Substitutions in a minibinder against a rhodanese-related sulfurtransferase

The target is a rhodanese-related sulfurtransferase from Thermodesulfobacteriota: MQKMLQMATMVLLLTLATSVSAFAYQYMTAAEVKQNIAAKTPMTLVDIQVEDEFNQHHIIGAQATYAYPVKSDADRNKMTPVITPLLSNNDLAVVVCPRGGGGAKRAYDLLLKSGVAEDRVYILEKGQAGWPYPELLD

The starting design is an 87-residue minibinder: NLEELFKQLDAEVNRDNDDEETEAQMALRRAIFGASNIEDLRKLIEMVERLLEKTAGNPKAPGRRTGYAYLLRVLRTKLAKAEAAAA

Modelled complex:
Amino acid sequence: MQKMLQMATMVLLLTLATSVSAFAYQYMTAAEVKQNIAAKTPMTLVDIQVEDEFNQHHIIGAQATYAYPVKSDADRNKMTPVITPLLSNNDLAVVVCPRGGGGAKRAYDLLLKSGVAEDRVYILEKGQAGWPYPELLD
Amino acid sequence: NLEELFKQLDAEVNRDNDDEETEAQMALRRAIFGASNIEDLRKLIEMVERLLEKTAGNPKAPGRRTGYAYLLRVLRTKLAKAEAAAA
């Protein structure tokens, strides 16, 4: 009974992990973000760039966390000031990563785990590196 | 130093677009965003131009090419500001 329960638990954990991994991350293109800025859509740009990169330039209105690469507990704790308002509003939450890769996915996962509804959470496709609108940089 | 960094980045240049930044890629970004003098900026520009050109031969690395093109724009902006300040 104990071995069967441990095997069932391991299979369930693997199934849950693969199910979570099977979900596609939601992406927003730079054009869609620009469109939302122009329309004044309630949206929080959750910027995870480190401080030197954020200070060099960032999308206008982006909320700094400095949390990249979002791997350690210390990294994740840096996102709390941006996450807290998102739990009490209806904003879209769009993660701005240097390239929109692994760091963005970990920040996305943290937003969901913290309680931000999945249909509100997006990753900026290609991140800051792919942003083609210099007129919207600060 | 930059020569060793370039060797590491060159060894990675043919990898497919990946989700995770390598230690060499992180070191490159730190070097670029931390650089301020004209000589260092020009050396970094030359290195990133070489990397960008090498990625042109790999159609499976469009994200890496976009990344290097971005870093090159950052460097050119920093160089222009440094040159203006020195004039």
């Amino acid at each position: 009974m104990q071995k069967m329960l441990q095997m069932a638990t391991m299979v369930l954990l693997l199934t849950l992990a693969t199910s979570v991994s099977a979900f596609a991350y939601q992406y927003m293109t730079a054009a869609e973000v620009k469109q939302n800025i122009a329309a004044k859509t309630p949206m929080t740009l959750v910027d995870i760039q480190v401080e030197d990169e954020f200070n060099q330039h960032h999308i206008i209105g982006a909320q700094a966390t400095y949390a990249y690469p979002v791997k350690s507990d210390a990294d994740r704790n840096k996102m709390t000031p941006v996450i807290t308002p998102l739990l009490s509003n209806n904003d879209l939450a769009v993660v701005v990563c240097p390239r929109g890769g692994g760091g963005a996915k970990r920040a996305y996962d943290l937003l969901l785990k913290s309680g931000v509804a999945e249909d509100r959470v997006y990753i900026l496709e290609k991140g800051q590196a792919g942003w083609p609108y210099p007129e919207l940089l600060d | 130093n930059l020569e060793e960094l370039f060797k590491q980045l060159d060894a990675e240049v043919n990898r497919d677009n990946d989700d995770e930044e390598t230690e060499a890629q992180m070191a490159l970004r730190r070097a670029i965003f931390g650089a301020s003098n004209i000589e260092d900026l020009r050396k970094l520009i030359e290195m990133v131009e070489r990397l960008l050109e090498k990625t042109a031969g790999n159609p499976k690395a469009p994200g890496r090419r976009t990344g290097y093109a971005y870093l090159l724009r950052v460097l050119r902006t920093k160089l222009a500001k440094a040159e203006a300040a020195a004039a």

All structures and effects described here come from computational prediction, and none has been confirmed by experiment.

The binder meets the target through a loop and two helices. In the acidic loop, D18, D19 and E20 form salt bridges with target R99, K105 and R106 respectively, and E21 hydrogen-bonds to target Y68. Helix 2 sets R29 and F33 against the region around target E53. Helix 4 lies along target Q56, H57, Q128 and A129.

Each design is made from the baseline, the best design so far, and its substitutions carry forward only if it becomes the new baseline. Substituted positions always belong to the binder.

1. R29A and V74I are made together. R29 forms a salt bridge with target E53 and rests on P98, while V74 lies against target Q56. Predicted binding is much weaker, and no reliable bound arrangement emerges. Losing the salt bridge is a plausible cause, but the bulkier isoleucine may also contribute.

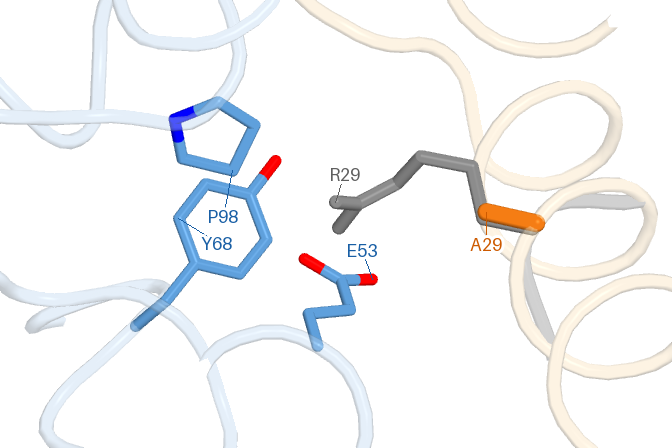
R29A, laid onto the earlier design's pose near target E53, Y68 and P98, with the old side chain gray, the new one orange and target residues blue. Dashes in these pictures mark polar contacts in a single prediction; only those that persist from model to model count as bonds in the text.

2. This design combines D19N and F33Y. D19 pairs with target K105 and makes a backbone hydrogen bond with G102; F33 lies across target D52, E53 and Q56. The modelled interface deteriorates sharply, leaving the binder's placement uncertain. The effects of removing a charge and adding a ring hydroxyl cannot be separated here.

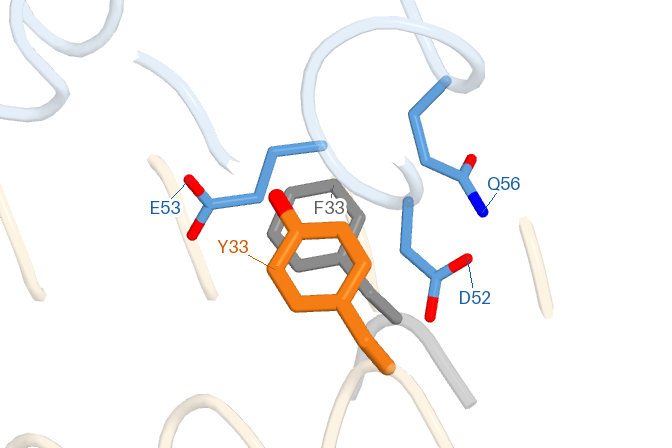
F33Y beside target D52, E53 and Q56.

3. D18E lengthens the side chain paired with target R99, and F33L replaces the ring covering target D52, E53 and Q56. The design is expected to be a far weaker binder. Although both substitutions are chemically mild, there is no dependable model of the complex to show which matters more.

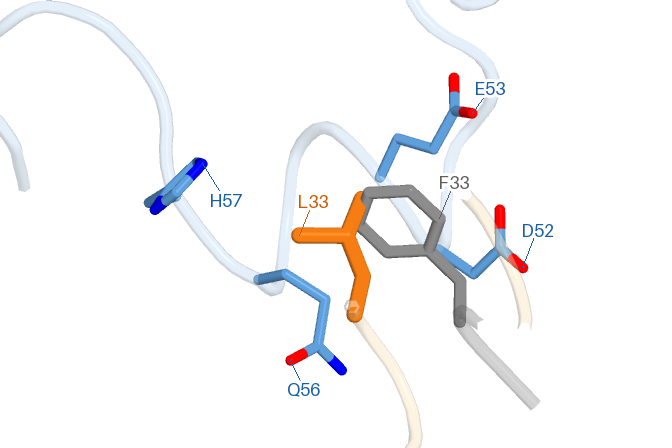
F33L with target D52, E53, Q56 and H57.

4. T77E alters a helix 4 residue that has no consistent contact with the target. Predicted binding is much stronger, and this design becomes the baseline. E77 hydrogen-bonds to target H57, probably because glutamate reaches an acceptor site beyond the range of threonine. Elsewhere, binder D19 settles against target G101 and binder T66 against A129, while binder Y70 and K78 lose their packing with target Q128 and Q56 respectively.

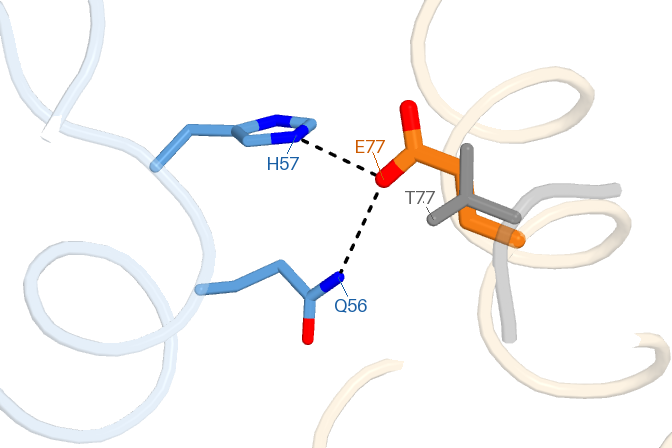
T77E near target Q56 and H57.

5. E77R reverses the charge of the residue hydrogen-bonded to target H57. The substitution is predicted to destabilize the complex greatly. Arginine only grazes target Q56 and H57, binder V74 leaves Q56, and binder G63 loses a backbone hydrogen bond to target R99. Length alone seems insufficient: arginine donates hydrogen bonds where an acceptor appears to be needed.

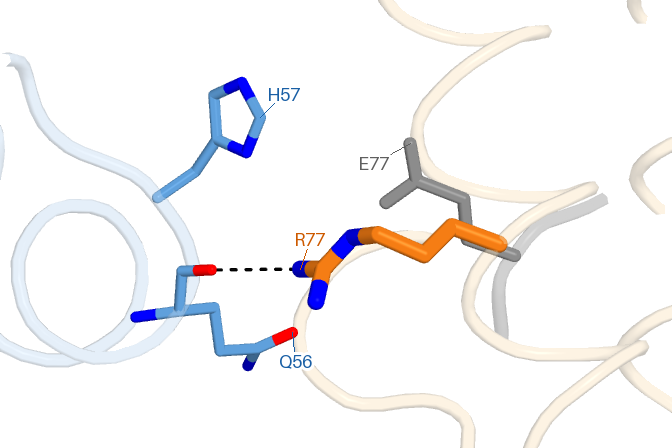
E77R beside target Q56 and H57.

6. D18E is now made alone. D18 holds target R99 through a salt bridge and a backbone hydrogen bond. The modelled interface deteriorates. E18 keeps the hydrogen bond but not the salt bridge, suggesting that the extra methylene misplaces the carboxylate. Binder E20 gains a salt bridge with target K71, but the D19 contact with target G101 and the G63 bond to target R99 disappear.

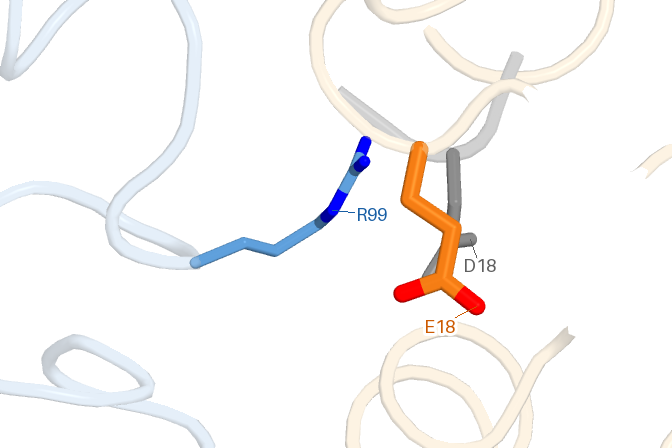
D18E next to target R99.

7. G34R adds a long, positive side chain to helix 2, where glycine makes no regular target contact. Predicted binding is essentially unchanged, so the baseline stands. The arginine merely brushes target D52; having an opposite charge nearby does not ensure a salt bridge.

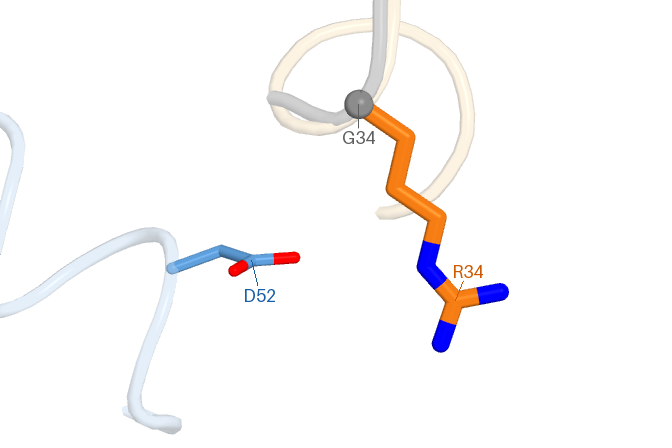
G34R near target D52.

8. Y70N and E77K both alter helix 4. Y70 lies against target H57 and A129, and both Y70 and E77 hydrogen-bond to H57. The design is expected to be a much weaker binder. N70 bonds instead to the backbone of target A129 and W131, K77 finds no lasting partner, and contacts shift in the loop and helix 2. Losing the hold on H57 is a likely cause, though neither substitution can be blamed alone.

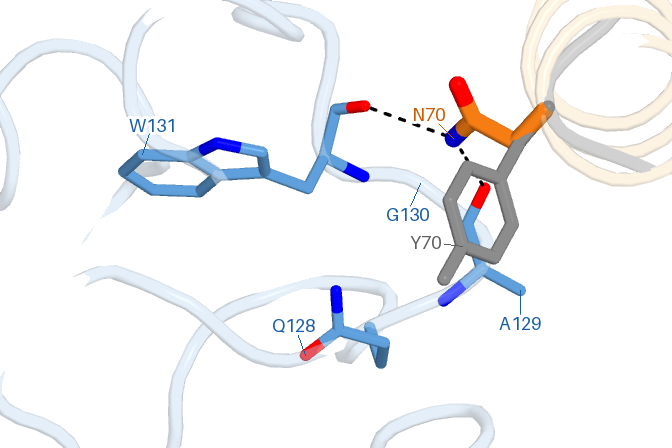
Y70N with target Q128, A129, G130 and W131, the old binder laid onto the new pose.

9. D19N, on its own, removes the charge from a residue that contacts target G101, G102 and K105. Predicted binding is weaker. Despite its similar shape, asparagine keeps none of these contacts, suggesting that attraction to K105 holds this part of the loop in place. Binder R64 also comes close to the like-charged target R99.

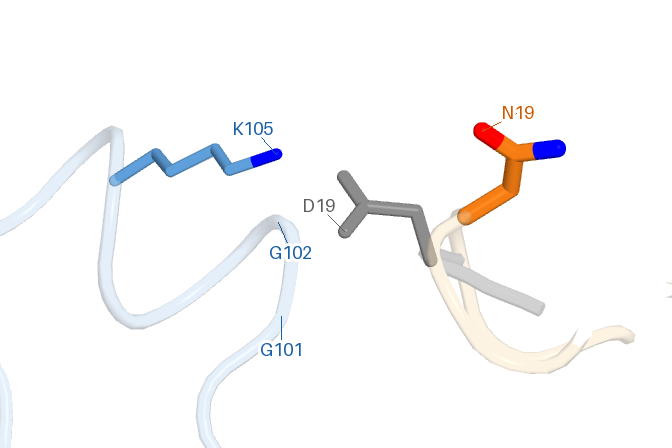
D19N beside target G101, G102 and K105.

10. M26H replaces a helix 2 methionine that lightly touches target Y68. The modelled interface is about as good as before, and the baseline is retained. H26 has no stable contact. Binder R30 gains salt bridges with target D52 and E53, perhaps offset by contacts lost at target R99, G101 and A129.

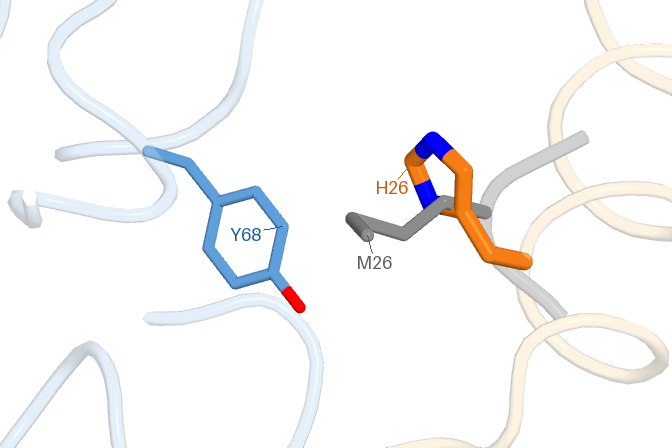
M26H near target Y68.

11. Q25E is combined with G63S. Q25, in helix 2, has no persistent target contact, whereas G63, in helix 4, makes a backbone hydrogen bond to target R99. The pair is predicted to stabilize the complex, and both enter the baseline. The contacts do not explain the gain: E25 has no steady partner, S63 only skims R99, and binder R15 approaches that same positive residue. Added negative charge or a stiffer helix might help, but neither substitution is tested alone.

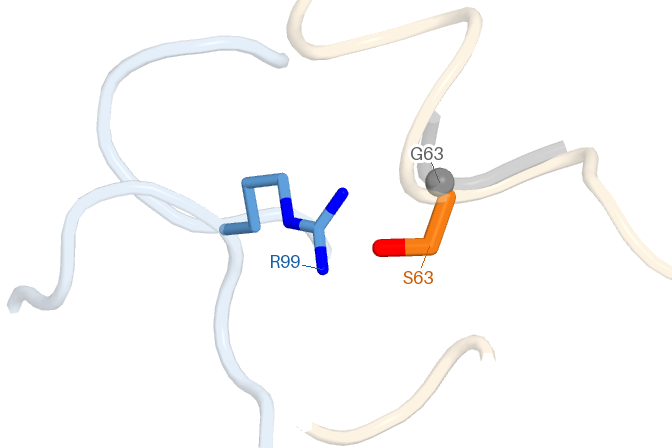
G63S next to target R99.

12. R64Q neutralizes a helix 4 arginine in marginal contact with target R99. The modelled interface deteriorates. Q64 does not engage the target, binder E25 forms a salt bridge with R99, and binder M26 loses the packing it has with target Y68 in the baseline. Removing an apparent charge repulsion is therefore not necessarily useful.

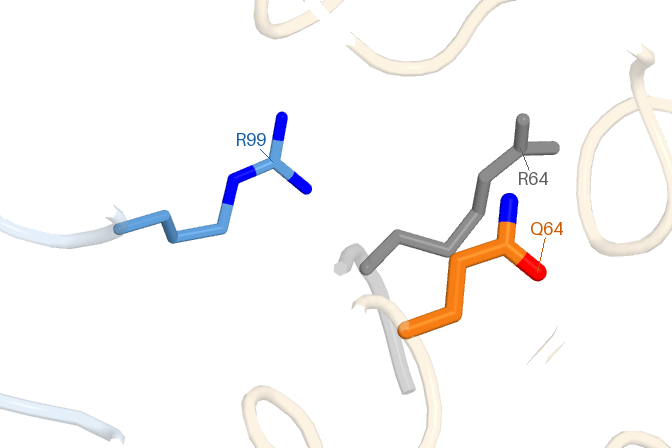
R64Q near target R99.

13. R64K keeps the positive charge at the same position beside target R99. This design is expected to be a weaker binder. Lysine makes only glancing contact, binder E25 again pairs with R99, and binder D18 loses its backbone hydrogen bond to it. Since glutamine and lysine both fall short, arginine itself may help organize this region, though the contacts do not show how.

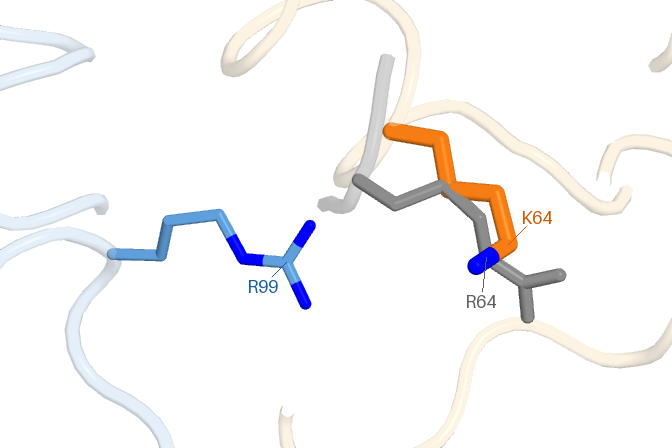
R64K near target R99.

14. E20K reverses the charge of the loop residue paired with target R106. Predicted binding is weaker. The salt bridge is gone and K20 hovers at the edge of target K71 and R99, where positive surroundings probably disfavor it. A hydrogen bond from binder Y70 to target H57 does not make up the loss.

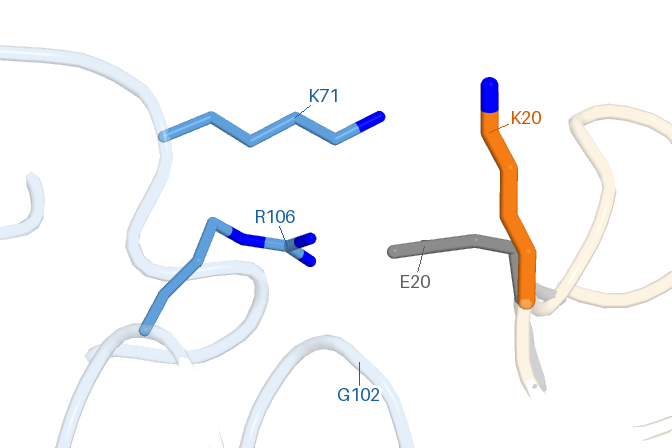
E20K with target K71, G102 and R106.

15. E77R is made in the current baseline, where E77 hydrogen-bonds to both target Q56 and H57. It is predicted to destabilize the complex, less severely than in design 5. R77 makes only faint contact with H57, binder V74 again leaves Q56, and binder F33 loses target D52 while gaining a backbone hydrogen bond to Q56. The result supports a preference for an acceptor here.

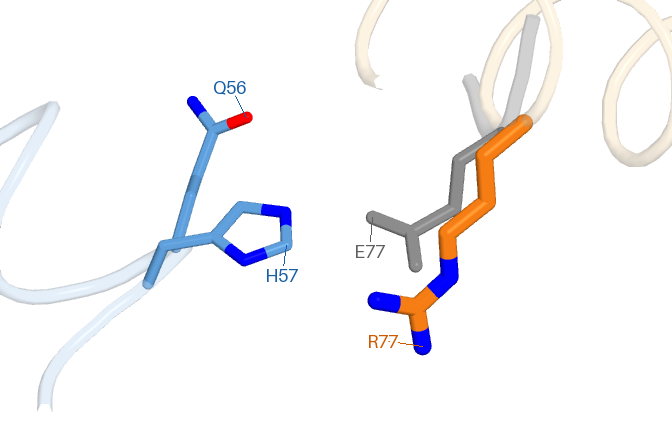
E77R beside target Q56 and H57.

16. F33V shrinks the side chain that spans target D52, E53 and Q56. The modelled interface deteriorates. Valine reaches only D52, and contacts gained by binder R29 and Y70 do not compensate. The broad phenyl ring probably covers this surface better than a short, branched side chain can.

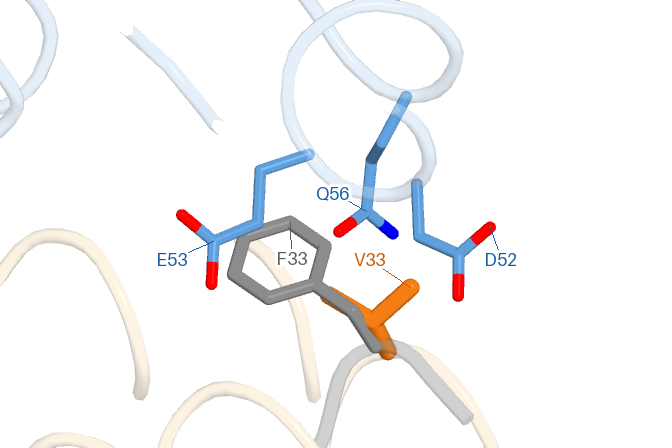
F33V with target D52, E53 and Q56.

17. M26R replaces the methionine that rests on target Y68 in this baseline. Predicted binding hardly changes, and methionine is kept. R26 lies against target P69 instead, apparently trading one modest contact for another.

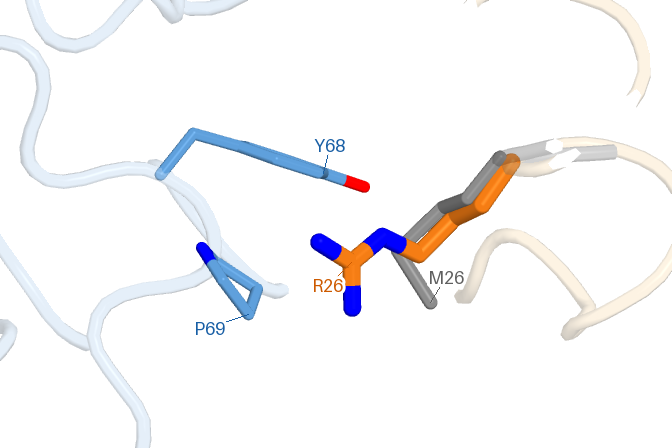
M26R near target Y68 and P69.

18. E20K is combined with E77W. E20 pairs with target R106, and E77 bonds to target Q56 and H57. The design is expected to be a far weaker binder, and it has no well-defined position on the target. E20K is already unfavorable alone; the larger loss here suggests that the bulky indole is also a poor replacement for the carboxylate.

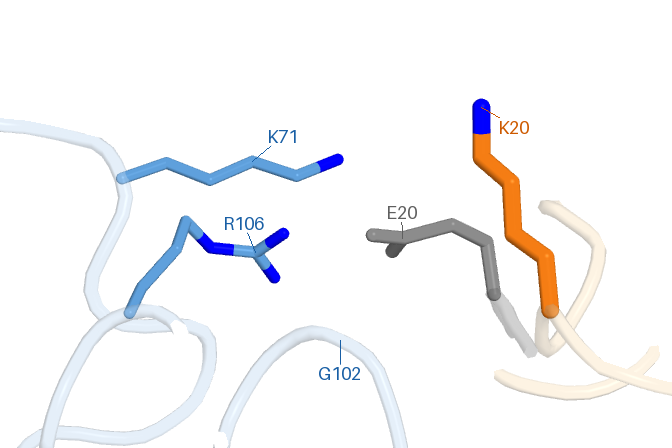
E20K with target K71, G102 and R106.

The best overall is design 11, which carries Q25E, G63S and T77E. Its interface is modelled with confidence, and its predicted binding is much stronger than that of the starting design.

Its sequence is: NLEELFKQLDAEVNRDNDDEETEAEMALRRAIFGASNIEDLRKLIEMVERLLEKTAGNPKAPSRRTGYAYLLRVLREKLAKAEAAAA

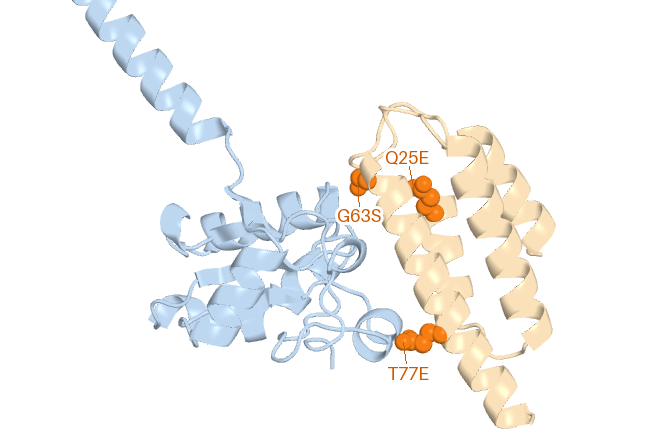
The final complex, with the target pale blue, the binder pale orange and side chains that differ from the start shown as orange spheres.

Against this target, the predictions favor an acidic binder loop facing the basic patch of R99, K105 and R106, with aspartate at 18 and 19 and glutamate at 20. At target Q56 and H57 they favor a long hydrogen-bond acceptor, binder E77, the source of the largest gain. They also favor phenylalanine at 33 across target D52, E53 and Q56, arginine at 64, and E25 with S63 as a pair. Binder R29, Y70 and V74 contribute contacts and seem worth keeping, although each is changed only alongside another residue. Positions 26 and 34 tolerate the replacements tried. The changes to avoid are lengthening D18, neutralizing D19, shrinking F33, replacing R64 with glutamine or lysine, and placing a positive charge at 20 or 77.